Biochemist: The target is transcription factor Pcc1 from Nitrososphaerota, possibly just one domain of it: MEFRLTAVIHLDVDRAEILYHAILPEVRDIPSRRVSADLSVEDGKLILSISAADLVALRAALNSFLRFISSTLQTLEAVSRLG

The starting design is a 94-residue minibinder: DDDDDDEDEEEADEEALKQLLRLFIQAAKLLEKAKKAKAEGKDEEVEEDKKRFKKTIKRIESVFSSFSHKHRQHLAPTVNKVVKKYNNELKELN

The two are predicted to dock like this:
Amino acid sequence: MEFRLTAVIHLDVDRAEILYHAILPEVRDIPSRRVSADLSVEDGKLILSISAADLVALRAALNSFLRFISSTLQTLEAVSRLG
Amino acid sequence: DDDDDDEDEEEADEEALKQLLRLFIQAAKLLEKAKKAKAEGKDEEVEEDKKRFKKTIKRIESVFSSFSHKHRQHLAPTVNKVVKKYNNELKELN
């Protein structure tokens, strides 16, 4: 039994449900048994929680999810400014 | 009525948006897969991942071209920036 590391990302976005459905399959299909994640939407906030058995696994998972978030969120923000 | 065209374009653009977001994620996954395969010396897998990545980029461009003119002009800087970043990352994989 080792320690568990957790990172939590809170995103306050206008279209959190769209972002949630875009990212959800990646939460369900994490290829590493050393990583687990949860994704939820509350009051227009997307909450991503990533738990990992070590820092290498946590960093790899964070990098992947932040990449997914970066491209999708930039696109959603551009659409929101259109109205 | 003809003024409902704006609402129809918005609904079509929303479906294209959902497609676009999934394609960006798919491209990112293929980049990660190719990086891992390269680190493991799996040259055939790297080439297959590059091929699938390039197809995914073409699909992104195709889906983006289906947006209404208004949304296409507004989204173009963002879409181009993301695609350029991903292509540069693929080039650096060599």
């Amino acid at each position: 039994m080792e320690f568990r590391l957790t990172a939590v990302i809170h995103l306050d976005v206008d279209r959190a449900e769209i972002l949630y459905h875009a990212i959800l399959p990646e939460v369900r299909d994490i290829p590493s048994r050393r990583v687990s994640a949860d994704l939820s939407v509350e009051d227009g906030k997307l909450i991503l929680s990533i738990s990992a058995a070590d820092l290498v696994a946590l960093r790899a998972a964070l990098n992947s999810f932040l990449r997914f978030i970066s491209s999708t969120l930039q696109t959603l923000e551009a659409v929101s400014r259109l109205g | 009525d003809d003024d409902d065209d704006d609402e129809d374009e918005e609904e079509a653009d929303e479906e294209a948006l959902k497609q676009l977001l999934r394609l960006f994620i798919q491209a990112a996954k293929l980049l990660e897969k190719a990086k891992k395969a390269k680190a493991e010396g799996k040259d055939e897998e790297v080439e297959e991942d590059k091929k699938r990545f390039k197809k995914t980029i073409k699909r992104i461009e195709s889906v983006f071209s289906s947006f209404s003119h208004k949304h296409r002009q507004h989204l173009a800087p963002t879409v181009n920036k993301v695609v350029k970043k991903y292509n540069n990352e693929l080039k650096e994989l060599n």

How does it sit?

Structural biologist: Its first and third helices lie against a mostly helical surface. Binder L17, L21 and I25 meet a largely hydrophobic patch that includes target A22, F68, T72, L76 and V79, while the third helix runs along target S71 to L82. The structures and effects all come from comparing computed interfaces; nothing is measured. This design is our first template, the best so far, against which a trial is judged.

Biochemist: Binder L21 rests on target A22, T72, T75 and L76, and binder L31 grazes target R67. Say we engineer in L21->F/L31->D. Gain, loss, or no real change in predicted binding?

Structural biologist: A large loss, with no reliable pose. The ring may fit poorly, or aspartate may destabilize the helix; the pair doesn't tell us which.

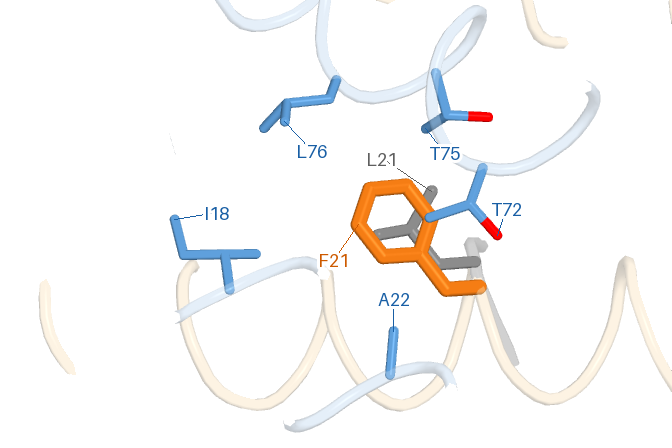
L21->F beside target A22, T72, T75 and L76, with the old side chain gray, the new one orange and target residues blue. Only one of the repeated predictions is pictured each time, with dashes for its possible hydrogen bonds; the text follows the consensus of the predictions, so the two can differ.

Biochemist: Binder A28 sits against target R67 and F68. Changing it along with that same leucine, is L21->E/A28->K a predicted improvement?

Structural biologist: No, a severe regression, and the placement becomes uncertain. Plausibly, burying glutamate among hydrophobic groups is costly, and lysine repels target R67.

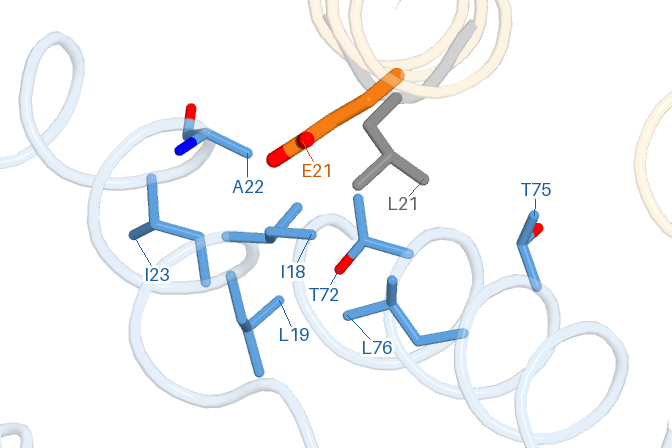
L21->E laid onto the earlier pose, among target residues including A22, T72 and L76.

Biochemist: Binder Y86 hydrogen-bonds to target S71. What happens to modelled binding with A28->L/Y86->F, which also changes the alanine by target R67 and F68?

Structural biologist: It likely goes up, and this becomes the template. Binder L28 keeps both neighbours, perhaps covering them more fully, while F86 only brushes target S71. That hydrogen bond seems dispensable, though neither substitution earns the credit alone.

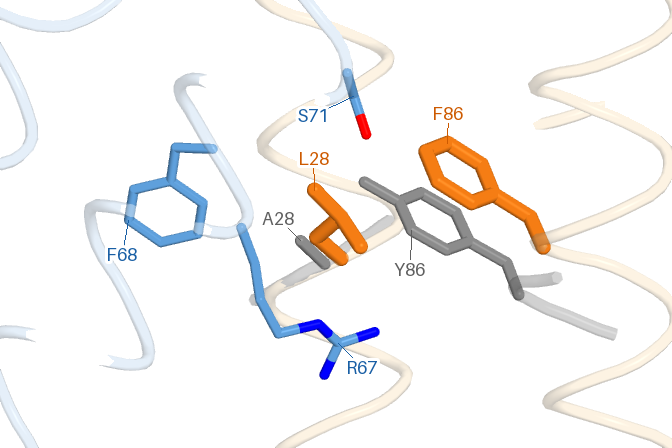
A28->L/Y86->F with target R67, F68 and S71.

Biochemist: Binder E32 now hydrogen-bonds to target S64 and forms a salt bridge with target R67. Does E32->D weaken or strengthen the predicted association?

Structural biologist: It strengthens it, so we keep it. Aspartate retains the salt bridge but drops the hydrogen bond. A shorter side chain may pay less to be held still, but the contacts don't explain the gain.

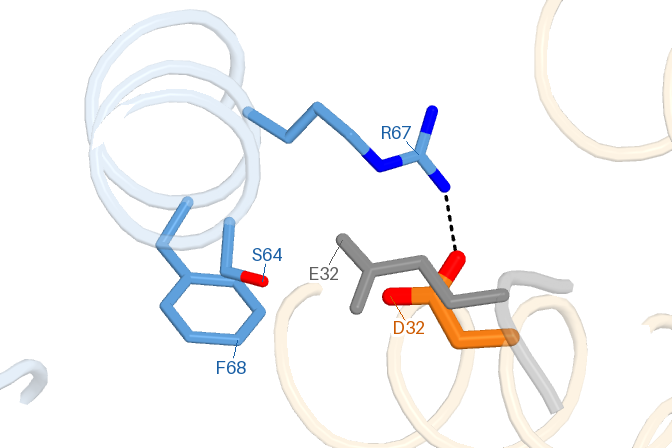
E32->D near target S64, R67 and F68.

Biochemist: Binder H74 touches target L82 and hydrogen-bonds to the backbone of target A78; binder L75 contacts target A78 and V79. Does H74->F/L75->E make the modelled association less stable?

Structural biologist: Yes, much less, leaving no trustworthy pose. Phenylalanine cannot make that hydrogen bond, and glutamate would put a charge against nonpolar side chains. Either could matter.

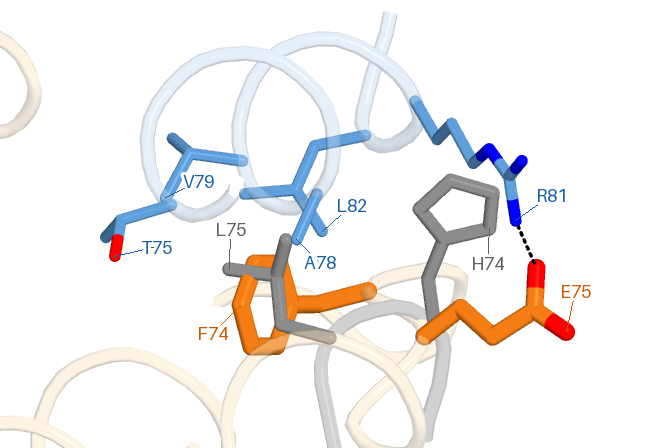
H74->F/L75->E with target A78, V79, R81 and L82.

Biochemist: Binder I25 nestles among target A22, I23, E26, F68 and T72. Say we make I25->L/L75->I, also altering the leucine by target A78 and V79. Predicted gain, loss, or no real change?

Structural biologist: A heavy loss; the binder has no dependable position. Both substitutions preserve size and hydrophobicity, so I infer that branching matters at one or both sites.

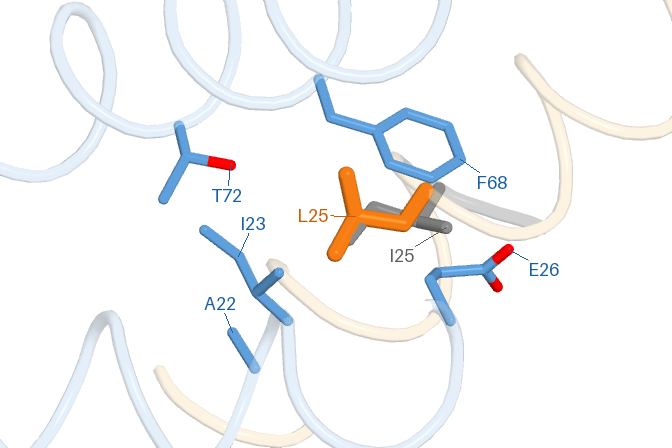
I25->L amid target A22, I23, E26, F68 and T72.

Biochemist: Binder L17 lies on target L76 and V79. Is L17->Y expected to improve binding?

Structural biologist: No, it's a major regression, without a convincing pose. This single substitution suggests that the spot suits a compact aliphatic group better than a long ring with a hydroxyl.

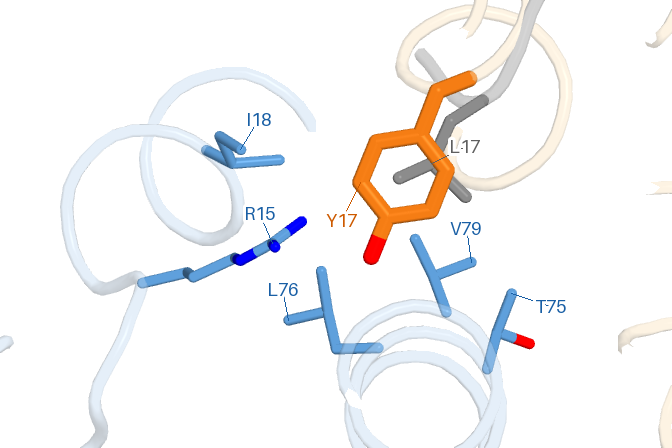
L17->Y near target I18, L76 and V79.

Biochemist: Binder R22 and K29 both pair with target E26. The arginine also contacts target A22 and P25, hydrogen-bonding to the alanine's backbone, and the lysine leans on target F68. What happens to predicted binding with R22->H/K29->N/H74->M, which also replaces the histidine by target A78 and L82?

Structural biologist: It likely falls sharply, and no clear pose emerges. Removing both positive partners of target E26 is a reasonable suspect, though the methionine may contribute.

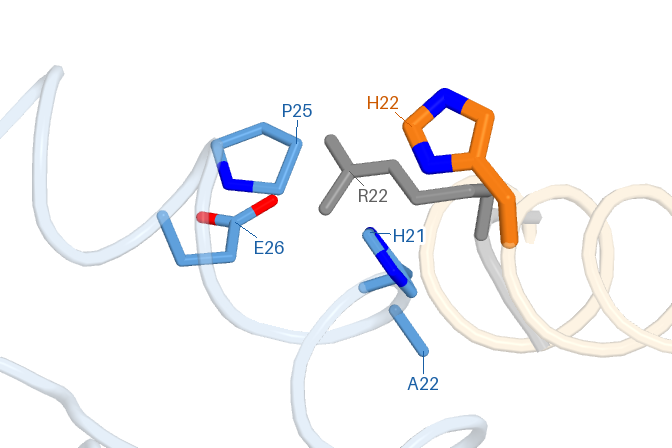
R22->H with target H21, A22, P25 and E26.

Biochemist: With binder K29 on target E26 and F68, and binder D32 paired with target R67, does K29->R/D32->E weaken or strengthen the modelled association?

Structural biologist: It weakens it greatly, leaving the arrangement unresolved despite the conserved charges. Glutamate was accommodated earlier, so suspicion falls on the bulkier arginine or the combination.

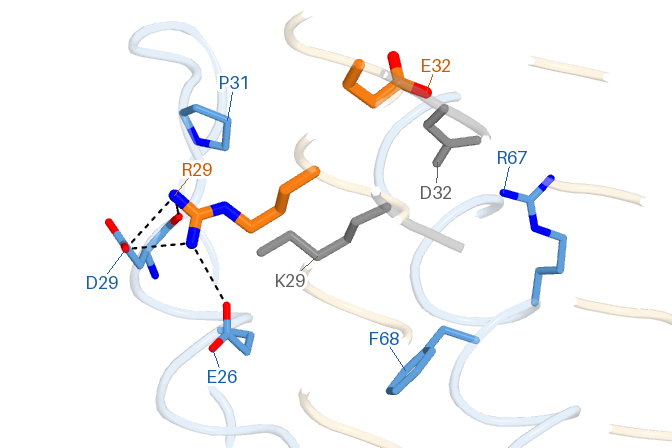
K29->R/D32->E near target E26, R67 and F68.

Biochemist: Binder L21 still sits on target A22, T72, T75 and L76, binder K70 skims target L82, and binder V82 contacts target Q74. Does L21->Y/K70->R/V82->Q make the predicted association less stable?

Structural biologist: Yes, plainly. Tyrosine keeps those neighbours, adds target I18 and hydrogen-bonds to the backbone of target L76. The arginine remains marginal, and glutamine contacts target S71. Binder I25 loses target T72, so a ring may fit here only by disturbing nearby packing.

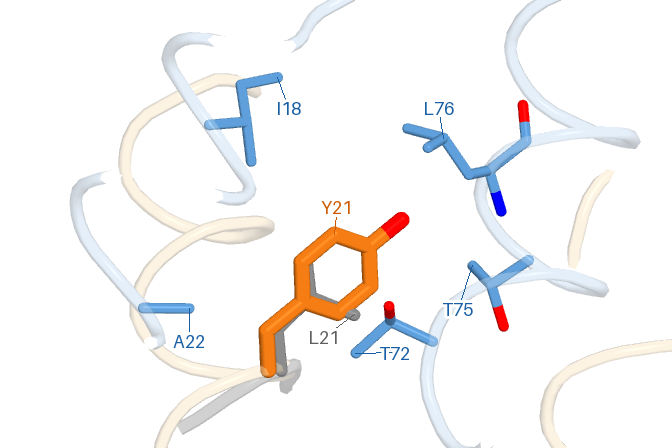
L21->Y among target I18, A22, T72, T75 and L76.

Biochemist: Binder K36 has no lasting target contact, and binder H71 rests on target L82. Say we introduce K36->F/H71->T. Gain, loss, or no real change in the prediction?

Structural biologist: A gain, giving a new template. Threonine still meets target L82, phenylalanine makes no steady contact, and binder V82 slips off target Q74. Those contacts offer no clear explanation.

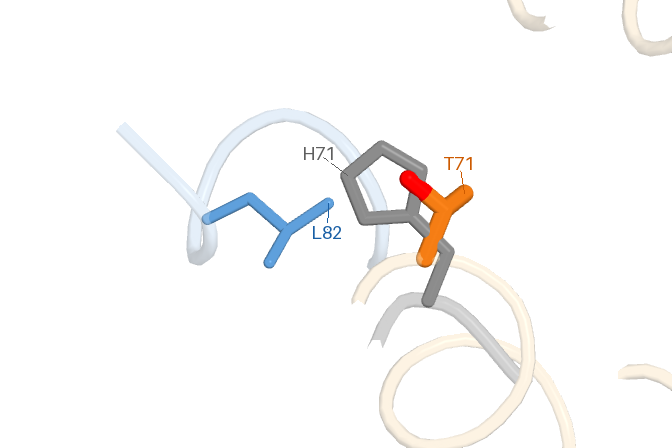
H71->T beside target L82.

Biochemist: Binder R22 engages target A22, P25 and E26, while binder L31 hardly reaches target R67. Is R22->T/L31->Y an improvement in modelled binding?

Structural biologist: No, a large regression. Threonine only grazes target H21 and A22, tyrosine finds no steady partner, and binder E89 loses its salt bridge to target R67. Threonine probably lacks the reach and charge to replace the arginine, though it isn't tested alone.

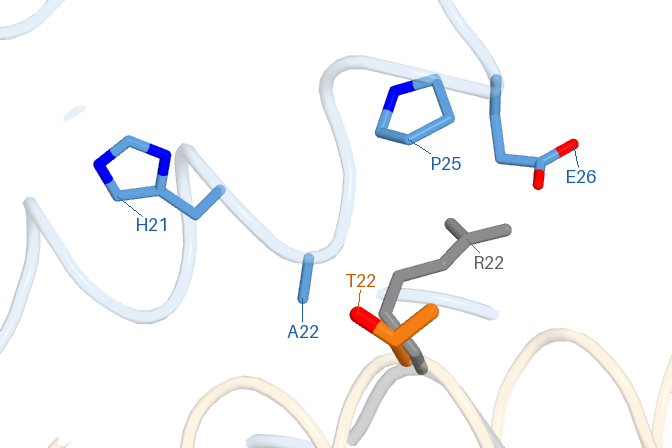
R22->T with target H21, A22, P25 and E26.

Biochemist: Binder K29 meets target E26 and F68, binder A34 has no regular partner, and binder H74 now just rests on target L82. What happens to predicted binding with K29->G/A34->I/H74->A?

Structural biologist: It likely goes down. Glycine gives up the salt bridge and scarcely reaches target F68, isoleucine finds no partner, and alanine keeps target L82. Binder L21 also loses target A22, so looser packing along the first helix may contribute.

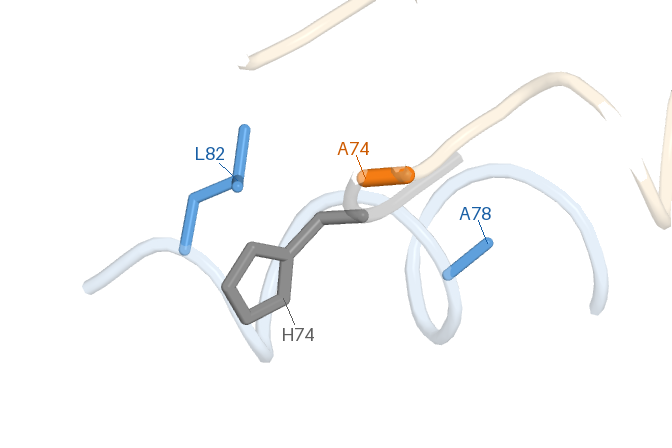
H74->A near target A78 and L82.

Biochemist: Binder T78 contacts target Q74, and binder V82 brushes target S71 and Q74. Changing them with that same lysine, does K29->G/T78->F/V82->N weaken or strengthen the modelled association?

Structural biologist: Neither, so the template stays. Glycine again loses the salt bridge and asparagine has no steady contact, but phenylalanine spreads over target Q74, T75 and A78. Binder K33 also pairs with target D29. These additions may offset the losses.

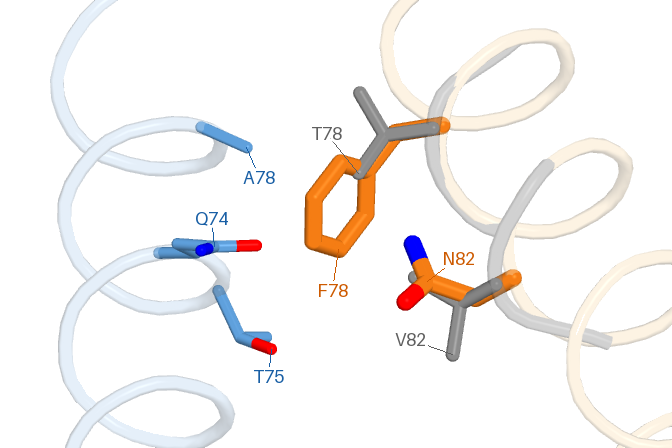
T78->F/V82->N with target Q74, T75 and A78, the old binder laid onto the new pose.

Biochemist: Back to binder I25, among target A22, I23, E26, F68 and T72, and binder H74, on target L82. Does I25->V/H74->A make the predicted association less stable?

Structural biologist: Yes, less stable. Alanine keeps its contact, but valine holds only target E26 and F68. Being one carbon shorter, it may underfill the site in this variant.

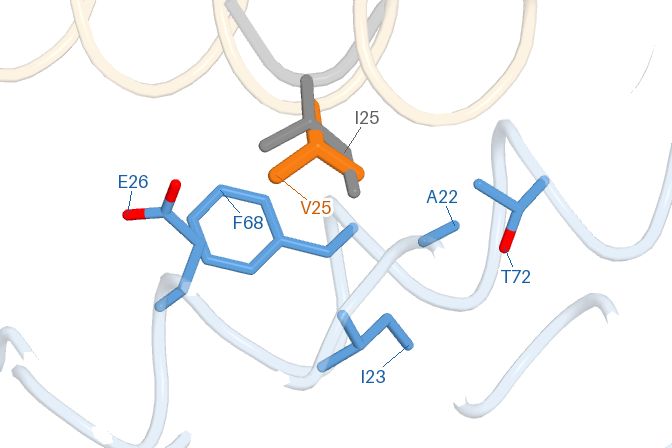
I25->V amid target A22, I23, E26, F68 and T72.

Biochemist: Binder F24 lies on target S71, binder K81 grazes target Q74, and binder V82 skims both. Say we build F24->L/K81->R/V82->L. Predicted gain, loss, or no real change?

Structural biologist: A gain, and all three carry forward. Binder L24 only brushes target S71 and T75, but binder L82 settles onto target S71 and binder R81 hydrogen-bonds to target Q74. The third helix may be taking over space vacated by the ring. Meanwhile, binder D32 trades target R67 for S64.

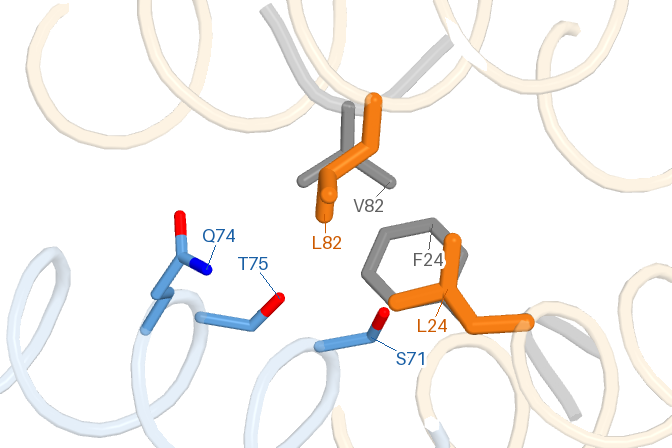
F24->L/V82->L with target S71, Q74 and T75.

Biochemist: Binder K35 sits near the like charge of target R67, and binder H74 contacts target R81 and L82. Does K35->E/H74->A improve modelled binding?

Structural biologist: No, it's neither better nor worse, and we keep the template. Glutamate gains no steady partner, and alanine retains only target L82. Either both positions matter little here, or relieved repulsion balances lost packing.

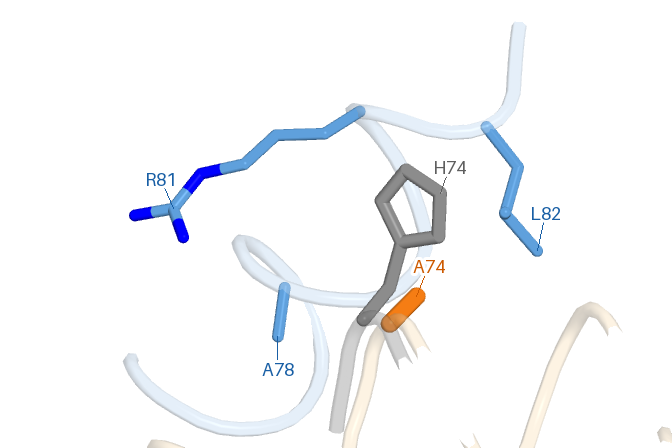
H74->A near target A78, R81 and L82.

Biochemist: Binder K18 touches target I18, binder I25 still fills its site around target F68, and binder N88 has no stable contact. What happens to predicted binding with K18->P/I25->V/N88->D?

Structural biologist: It likely stays put, as does the template. Proline keeps target I18 and aspartate remains unengaged. Valine loses target I23 and T72 but retains A22 this time, so its cost may depend on the surrounding residues.

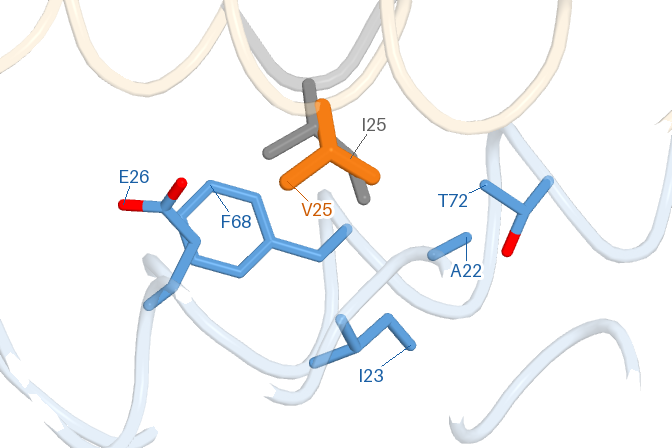
I25->V with target A22, I23, E26, F68 and T72.

Biochemist: Which design comes out best overall?

Structural biologist: The template carrying F24->L/A28->L/E32->D/K36->F/H71->T/K81->R/V82->L/Y86->F. Its interface is confidently modelled, and it is predicted to bind far better than the start: DDDDDDEDEEEADEEALKQLLRLLIQALKLLDKAKFAKAEGKDEEVEEDKKRFKKTIKRIESVFSSFSHKTRQHLAPTVNRLVKKFNNELKELN

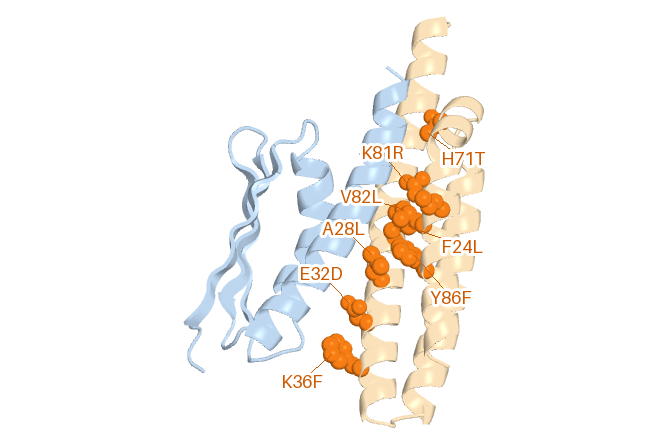
The whole final complex, with the target pale blue, the binder pale orange and side chains that differ from the start as orange spheres.

Biochemist: So what does this target want from a binder?

Structural biologist: The predictions favor an aliphatic core: leucines at binder 17, 21, 28 and 75 and isoleucine at 25, covering target A22, F68, T72, L76 and V79. Around it, they favor binder R22 and K29 facing target E26, and a short acid at binder 32 near target S64 and R67, with binder E89 pairing with that arginine. On the third helix, the preferred design sets binder R81 against target Q74, binder L82 against target S71, and binder T71 against target L82. Binder 35 and 74 look more forgiving.

They argue against rings at binder 17 or 21, charges in the hydrophobic core, and shortening binder R22. Even conservative swaps in the core deserve caution. Most substitutions came in groups, though, so these preferences are largely inferred, and real binding remains unknown.